# Editing a minibinder against a Longimicrobium PAS domain-containing protein

A proline sits in a loop of the target, just after two acidic residues and just before a threonine. It belongs to the site where an 83-residue minibinder is modelled against a PAS domain-containing protein from Longimicrobium. Nothing here is measured in the laboratory: structures and binding effects alike are computed predictions.

Target sequence: MTDTLAPAHFLNARLDAAFGDPADPMALLDARAAEFLAGQQSIVWECDAATFVFSHVSQSAKEILGYPASRWTDEPTFWADVVLHDDDREASVTFCVAETQCDRDHDFEYRARAIDGRIVRLRDYVRVIPATGDAPKRLRGIMLVID

Starting binder: SLEKIKRQAKEEILRKLGRLVNPEELQFLYQIVDGFVDGNKAAMNAAAEQLHDSYMARVGKPLEFQFLLWKAMRIIRRVVREN

Folding the sequences together gives this model.
């Protein structure tokens, strides 16, 4: 590892370290992302794989995009309707649904609309977390600001 | 009032989305309205999951489910914002 988070080939190792074990609580992922991805703005999240309703969004979402994290968790389709740029919505949702149906971890880019009108480019790295006992299949992710 | 907001949202959902759902699924959409307006996240999320399961059993198109939910929530957000 180099002394900085720099070229993309080192990023995957840091992302894997931040994601860790599927059984880890989301608070631990938040802490690891802050440590292992220092120097990059990131949003850590978890959602239901069937409905895309968020159960967790890190506080950094407010710093990066301006919306309170509670809007993501309290408003079904907040990401698709409010955050996604209109021109990216259909392609982004289609890709995420397809990869999730096939249980494939994935990553993709999209433009996000900040509350103040800025356009923020994100690369969203997603892990599919299988259902266990009472917990349904989930998606966990880390969105990185890339511009 | 909250009851007027719920009624207005449900009426618009029926008018705009009613042809896409069966009667049980329409009731789940109404429960989503109620949960959202009341700030009851657990009830809202449970209704969304019930809607998903029923829609997928009948239609089997996960992408179309996502767009149905998106259209419903767009109506609900707008009605709440305008009142």
């Amino acid at each position: 590892m180099t002394d900085t988070l720099a070229p993309a080939h080192f990023l995957n190792a840091r992302l894997d370290a931040a994601f860790g074990d599927p059984a880890d609580p989301m608070a631990l992922l938040d802490a690891r992302a802050a440590e292992f991805l220092a120097g990059q703005q990131s949003i850590v999240w978890e959602c239901d794989a069937a409905t895309f309703v968020f159960s967790h969004v890190s506080q950094s979402a407010k710093e990066i995009l301006g919306y309170p994290a509670s809007r993501w968790t309290d408003e079904p389709t907040f990401w698709a309707d409010v955050v996604l740029h209109d021109d990216d919505r259909e392609a982004s949702v289609t890709f995420c649904v397809a990869e999730t149906q096939c249980d494939r971890d994935h990553d993709f880019e999209y433009r996000a609309r900040a509350i103040d009108g800025r356009i923020v480019r994100l690369r969203d790295y997603v892990r599919v977390i299988p259902a266990t006992g009472d917990a349904p299949k989930r998606l966990r992710g880390i969105m990185l600001v890339i511009d | 009032s909250l009851e007027k907001i719920k009624r207005q949202a449900k009426e618009e959902i029926l008018r705009k989305l009613g042809r896409l759902v069966n009667p049980e699924e329409l009731q789940f959409l109404y429960q989503i309205v109620d949960g959202f307006v009341d700030g009851n996240k657990a009830a809202m999320n449970a209704a969304a999951e019930q809607l998903h399961d029923s829609y997928m059993a009948r239609v089997g198109k996960p992408l179309e489910f996502q767009f149905l939910l998106w259209k419903a929530m767009r109506i609900i957000r707008r009605v709440v914002r305008e009142n």

Each variant is made from the best design so far, the incumbent, and compared with it.

## p.Leu63Glu

Leu63, in binder helix 4, rests against target Val93, Thr94 and Val97. Is this binder improved by p.Leu63Glu?

Result: It appears so in the prediction, and the edit is carried forward. Glu63 only grazes target Val97, while binder Gln66 gains contact with target Val93. These contacts do not readily explain the improvement.

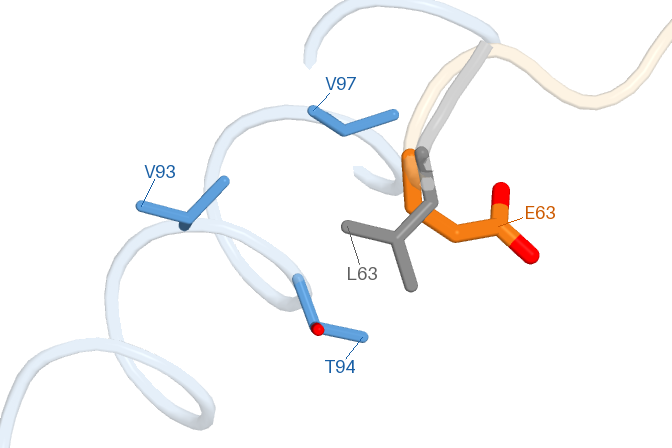
The p.Leu63Glu edit, with the old side chain gray, the new one orange, and target Val93, Thr94 and Val97 blue. Each close-up shows one of several predicted models, with close polar atoms joined by dashes; the text goes by what most predictions agree on, which may be fewer bonds.

## p.Arg77Asn

Binder Arg77, in helix 4, forms salt bridges with target Glu75 and Asp81 and hydrogen bonds with target Thr77 and the Pro76 backbone. Would p.Arg77Asn help or hurt the interaction?

Result: Hurt, and badly, by prediction. No reliable binding arrangement emerges. Short, neutral asparagine probably cannot sustain that polar network.

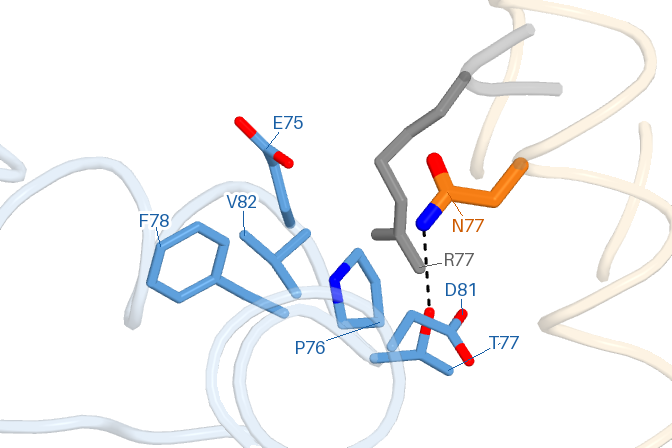
The p.Arg77Asn edit near target Glu75, Pro76, Thr77 and Asp81.

## p.Phe36Tyr

Binder Phe36, in helix 2, lies against target Glu75. Does p.Phe36Tyr tend to improve or spoil binding?

Result: It tends to spoil predicted binding severely, leaving the binder's placement uncertain. The added hydroxyl may lack room or a hydrogen-bonding partner.

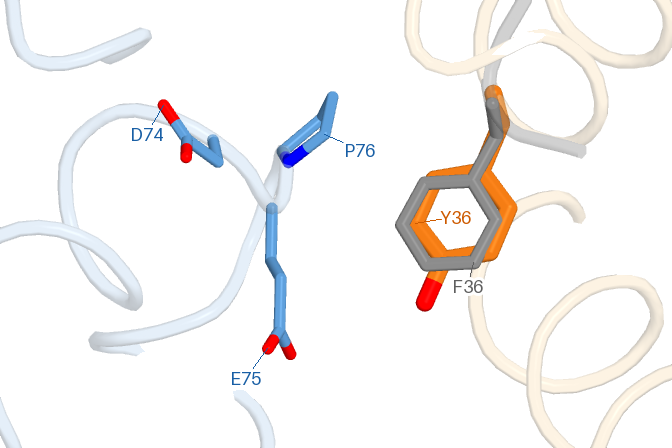
The p.Phe36Tyr edit beside target Asp74, Glu75 and Pro76.

## p.Glu64Ser

Binder Glu64, in helix 4, has no lasting contact with the target. Is the design improved by p.Glu64Ser?

Result: It appears not; predicted binding worsens. Serine makes no lasting contact either, so the interface offers no explanation. Its weaker tendency to form helices could matter.

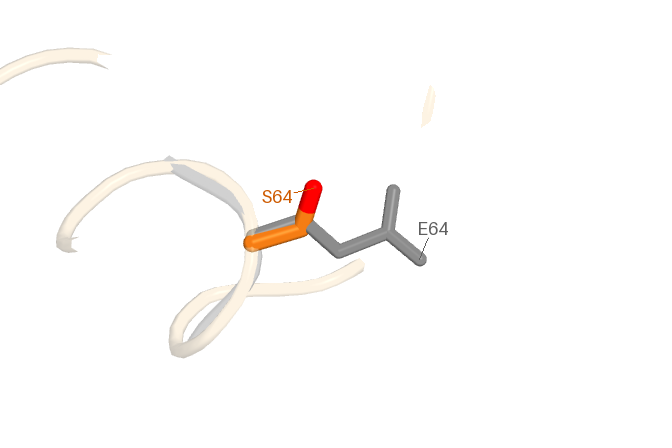
The p.Glu64Ser edit, with no target residue close enough to draw.

## p.His52Met

Binder His52, in helix 3, touches target Ala50. Would p.His52Met help or hurt?

Result: Hurt, by a wide predicted margin. The complex cannot be modelled with confidence. A flexible chain may be a poor substitute for the flat, polar ring beside this loop.

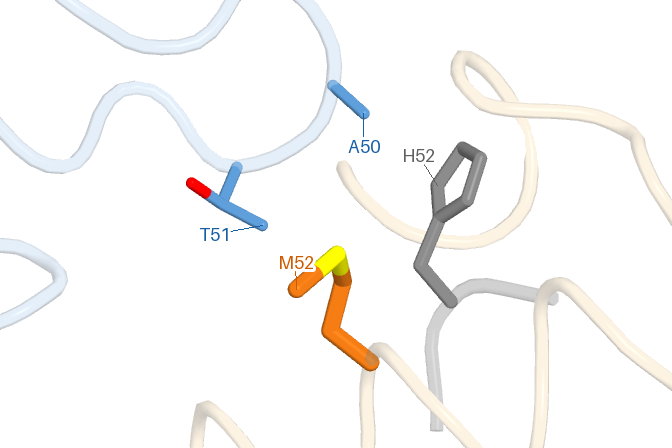
The p.His52Met edit next to target Ala50 and Thr51.

## p.Phe65Asn

Binder Phe65, in helix 4, leans on target Thr51. Is p.Phe65Asn likely to improve or spoil binding?

Result: It is predicted to spoil it greatly, with no dependable fit. Small, polar asparagine probably covers the loop less well than the ring does.

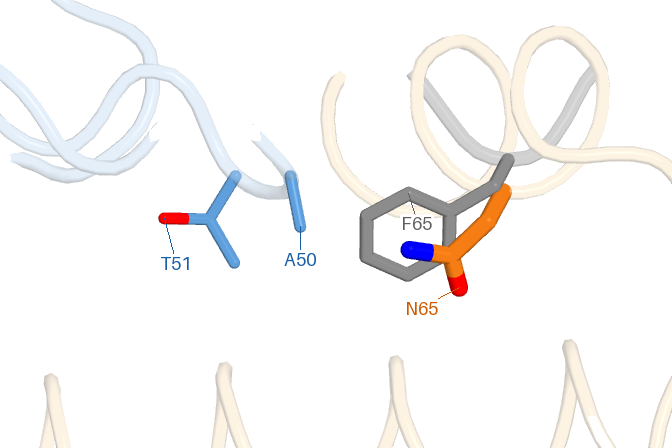
The p.Phe65Asn edit near target Ala50 and Thr51.

## p.Phe65Glu

The incumbent still sets Phe65 against target Thr51. Is it improved by p.Phe65Glu?

Result: It appears not; computed binding worsens sharply, and the binder's position is unresolved. As with asparagine, lost nonpolar surface is a plausible cause.

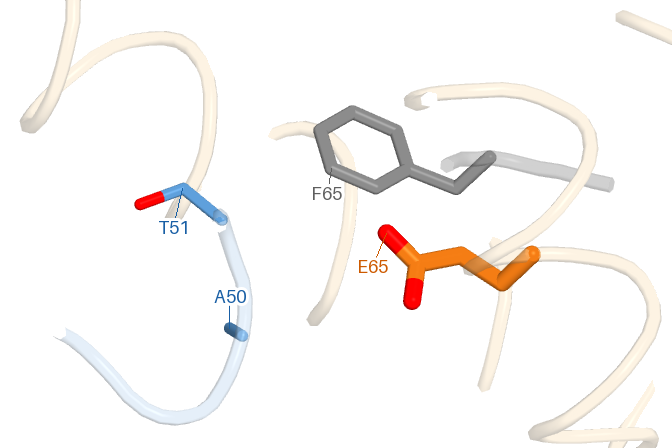
The p.Phe65Glu edit near target Ala50 and Thr51.

## p.Lys41Glu

Binder Lys41, in helix 3, touches target Thr73, hydrogen-bonds to its backbone and forms a salt bridge with target Asp74. Would p.Lys41Glu help or hurt?

Result: Hurt, heavily, in the prediction, which yields no trustworthy complex. Reversing the charge likely turns attraction to Asp74 into repulsion.

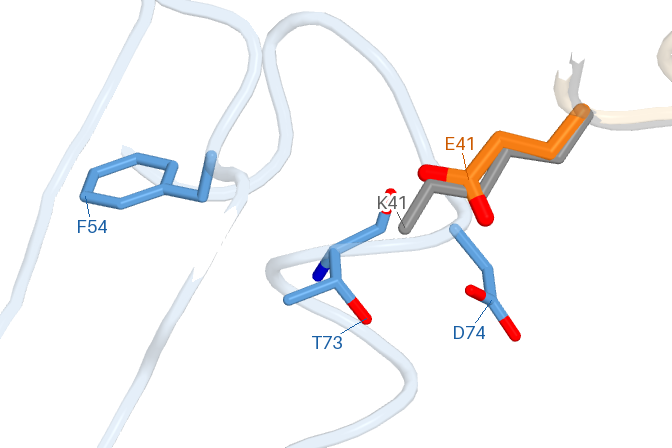
The p.Lys41Glu variant laid onto the earlier design's pose, with target Phe54, Thr73 and Asp74.

## p.Trp70Arg

Binder Trp70, in helix 4, contacts target Thr77, Ala80, Asp81 and Arg89, with a hydrogen bond to Asp81. Does p.Trp70Arg tend to improve or spoil binding?

Result: It tends to improve predicted binding, and the incumbent becomes p.Leu63Glu + p.Trp70Arg. Arg70 keeps those neighbours and forms salt bridges with target Asp81 and Glu90. These probably outweigh the nearby positive charge of target Arg89 and the contacts lost elsewhere: binder Gln66 and Phe67 leave target Val93, and Phe67 also leaves target Glu90.

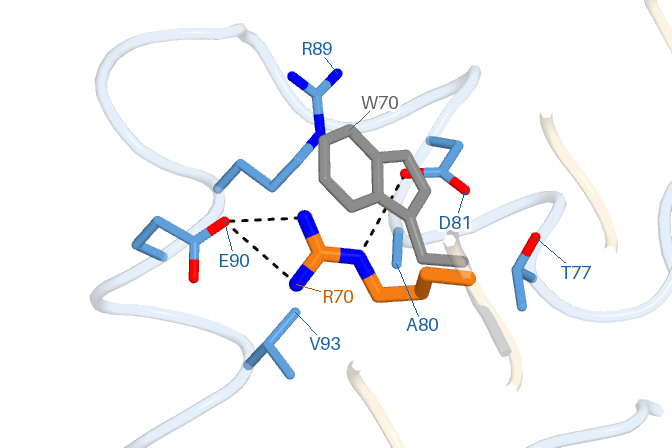
The p.Trp70Arg edit among target Thr77, Ala80, Asp81, Arg89 and Glu90.

## p.Met73Leu

Binder Met73, in helix 4, lies over target Pro76 and Thr77. Is this binder improved by p.Met73Leu?

Result: It appears not; predicted binding falls steeply, and no convincing arrangement is found. Leucine is also hydrophobic, but its branched shape may fit the loop poorly.

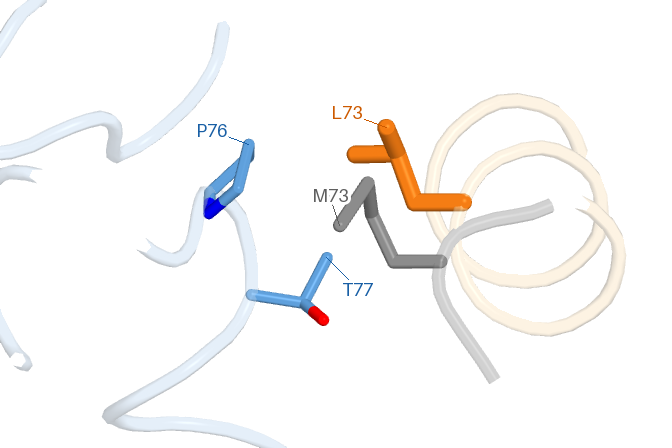
The p.Met73Leu edit beside target Pro76 and Thr77.

## p.Arg77Pro

Binder Arg77 retains its polar links to target Glu75, Pro76, Thr77 and Asp81. Would p.Arg77Pro help or hurt?

Result: Hurt, with a large predicted loss. Pro77 holds no persistent target contact, and binder Phe36 parts from target Glu75. Proline removes the charge and may also distort helix 4.

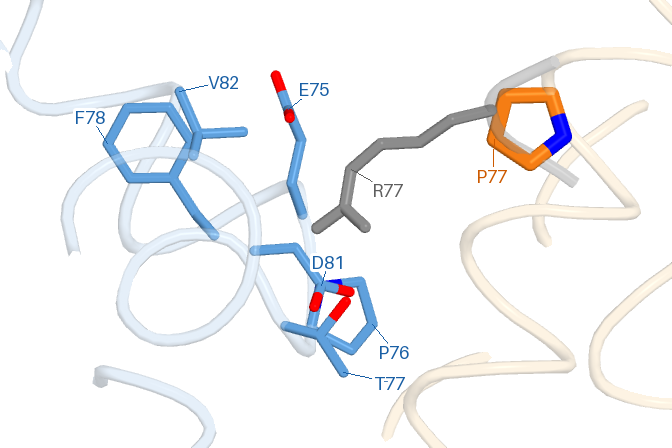
The p.Arg77Pro edit near target Glu75, Pro76, Thr77 and Asp81.

## p.Arg77Tyr

The same binder arginine bridges target Glu75 and Asp81. Is p.Arg77Tyr likely to improve or spoil binding?

Result: It is expected to spoil it. Tyr77 touches target Glu75 and hydrogen-bonds to the side chain and backbone of target Thr77. Binder Gln66 regains target Val93, binder Leu69 loses target Thr51, and binder Arg74 nears the like-charged target Arg89. Hydrogen bonds apparently cannot replace the salt bridges.

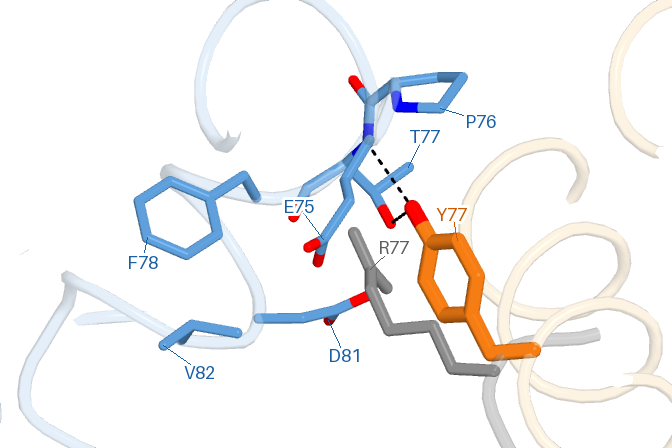
The p.Arg77Tyr edit near target Glu75, Pro76, Thr77 and Asp81.

## p.Lys41Glu alongside Arg70

In the present incumbent, Lys41 keeps its salt bridge with target Asp74. Is this binder improved by p.Lys41Glu?

Result: It appears not; modelled binding is again far worse, with no secure placement. Charge repulsion remains the likely reason.

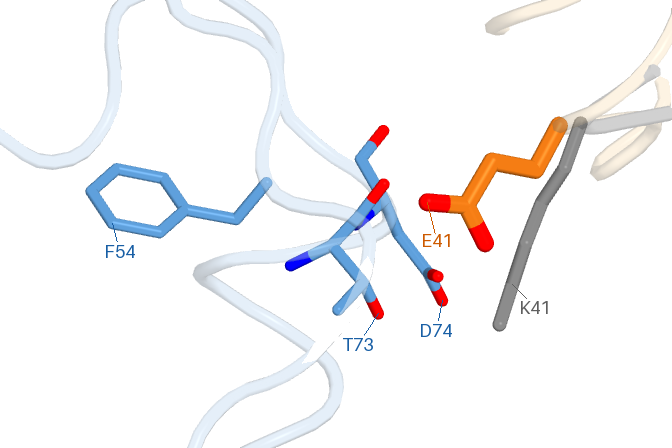
The p.Lys41Glu variant superimposed on the earlier design's pose, with target Phe54, Thr73 and Asp74.

## p.Met73Val

Binder Met73 still covers target Pro76 and Thr77. Would p.Met73Val help or hurt?

Result: Hurt, greatly, by prediction. Valine touches both residues, and binder Phe36 gains target Pro76, so contacts alone do not explain the loss. Together with leucine's outcome, this suggests a preference for a long, unbranched chain.

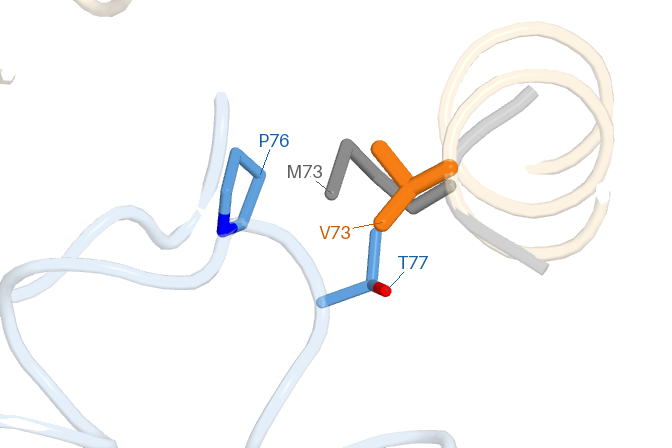
The p.Met73Val edit beside target Pro76 and Thr77.

## p.Ala48Ile

Binder Ala48, in helix 3, just brushes target Thr51. Does p.Ala48Ile tend to improve or spoil binding?

Result: It improves predicted binding greatly and joins the incumbent. Ile48 nestles against target Thr51, Val53 and Pro76, while binder His52 gains contact with Thr51 and binder Leu69 loses it. The larger hydrophobic side chain probably fills a gap between two target loops.

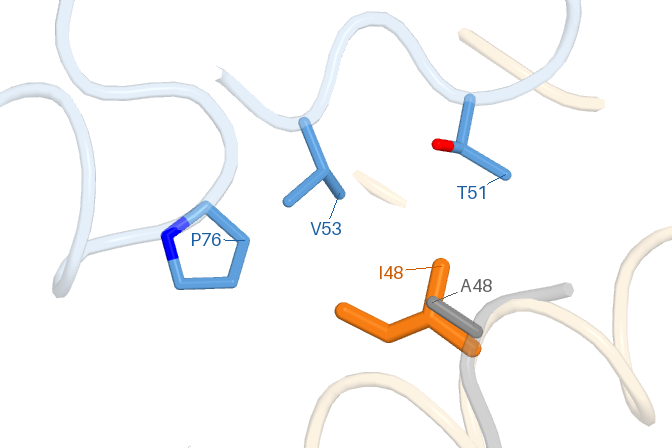
The p.Ala48Ile edit among target Thr51, Val53 and Pro76.

## p.Phe65His

Binder Phe65 continues to rest on target Thr51. Is the design improved by p.Phe65His?

Result: It appears not; predicted binding worsens. His65 only skims target Ala50, although binder Gln66 gains a hydrogen bond to the target's Thr51 backbone. A smaller, more polar ring seems unable to match phenylalanine's packing.

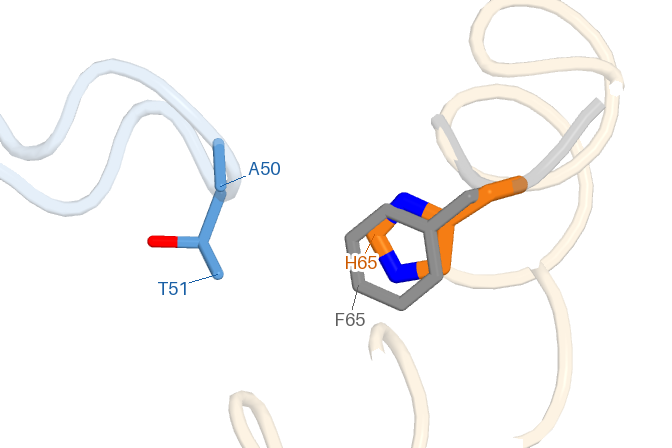
The p.Phe65His edit near target Ala50 and Thr51.

## p.Ala48Ile + p.Leu63Glu + p.Trp70Arg

These edits together give the best design, which has a confidently modelled interface and is predicted to bind far better than the start.

Final binder: SLEKIKRQAKEEILRKLGRLVNPEELQFLYQIVDGFVDGNKAAMNAAIEQLHDSYMARVGKPEEFQFLLRKAMRIIRRVVREN

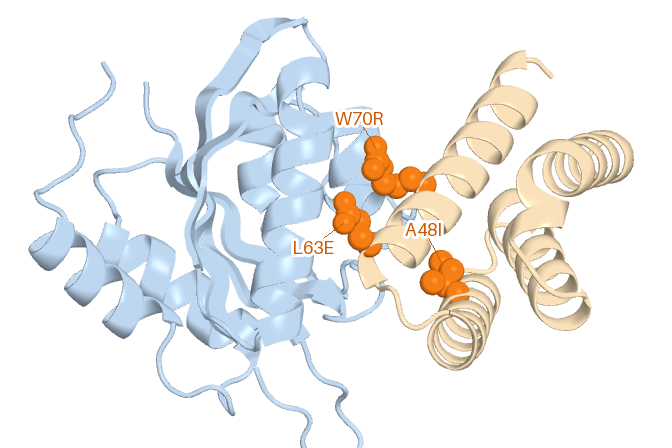
The final complex, with the target pale blue, the binder pale orange and the side chains that differ from the start as orange spheres.

## What does this target want from a binder?

The predictions favor an interface carried mainly by binder helices 3 and 4, with positive side chains facing the target's acids. Binder Lys41 pairs with target Asp74, and binder Arg70, Arg74 and Arg77 converge on target Asp81, with Arg70 also reaching target Glu90.

They also favor well-fitted nonpolar groups over the target's loops: binder Ile48 against Thr51, Val53 and Pro76, binder Met73 over Pro76 and Thr77, and binder Phe65 on Thr51. Binder Phe36 and His52 each outperform the one alternative tried, and glutamate is preferred to leucine at binder position 63 for unclear reasons.

In the binder, the predictions argue against reversing the charge at 41, giving up arginine at 77, branching at 73, and smaller polar residues at 65. Even serine at 64, which makes no lasting target contact, carries a predicted cost.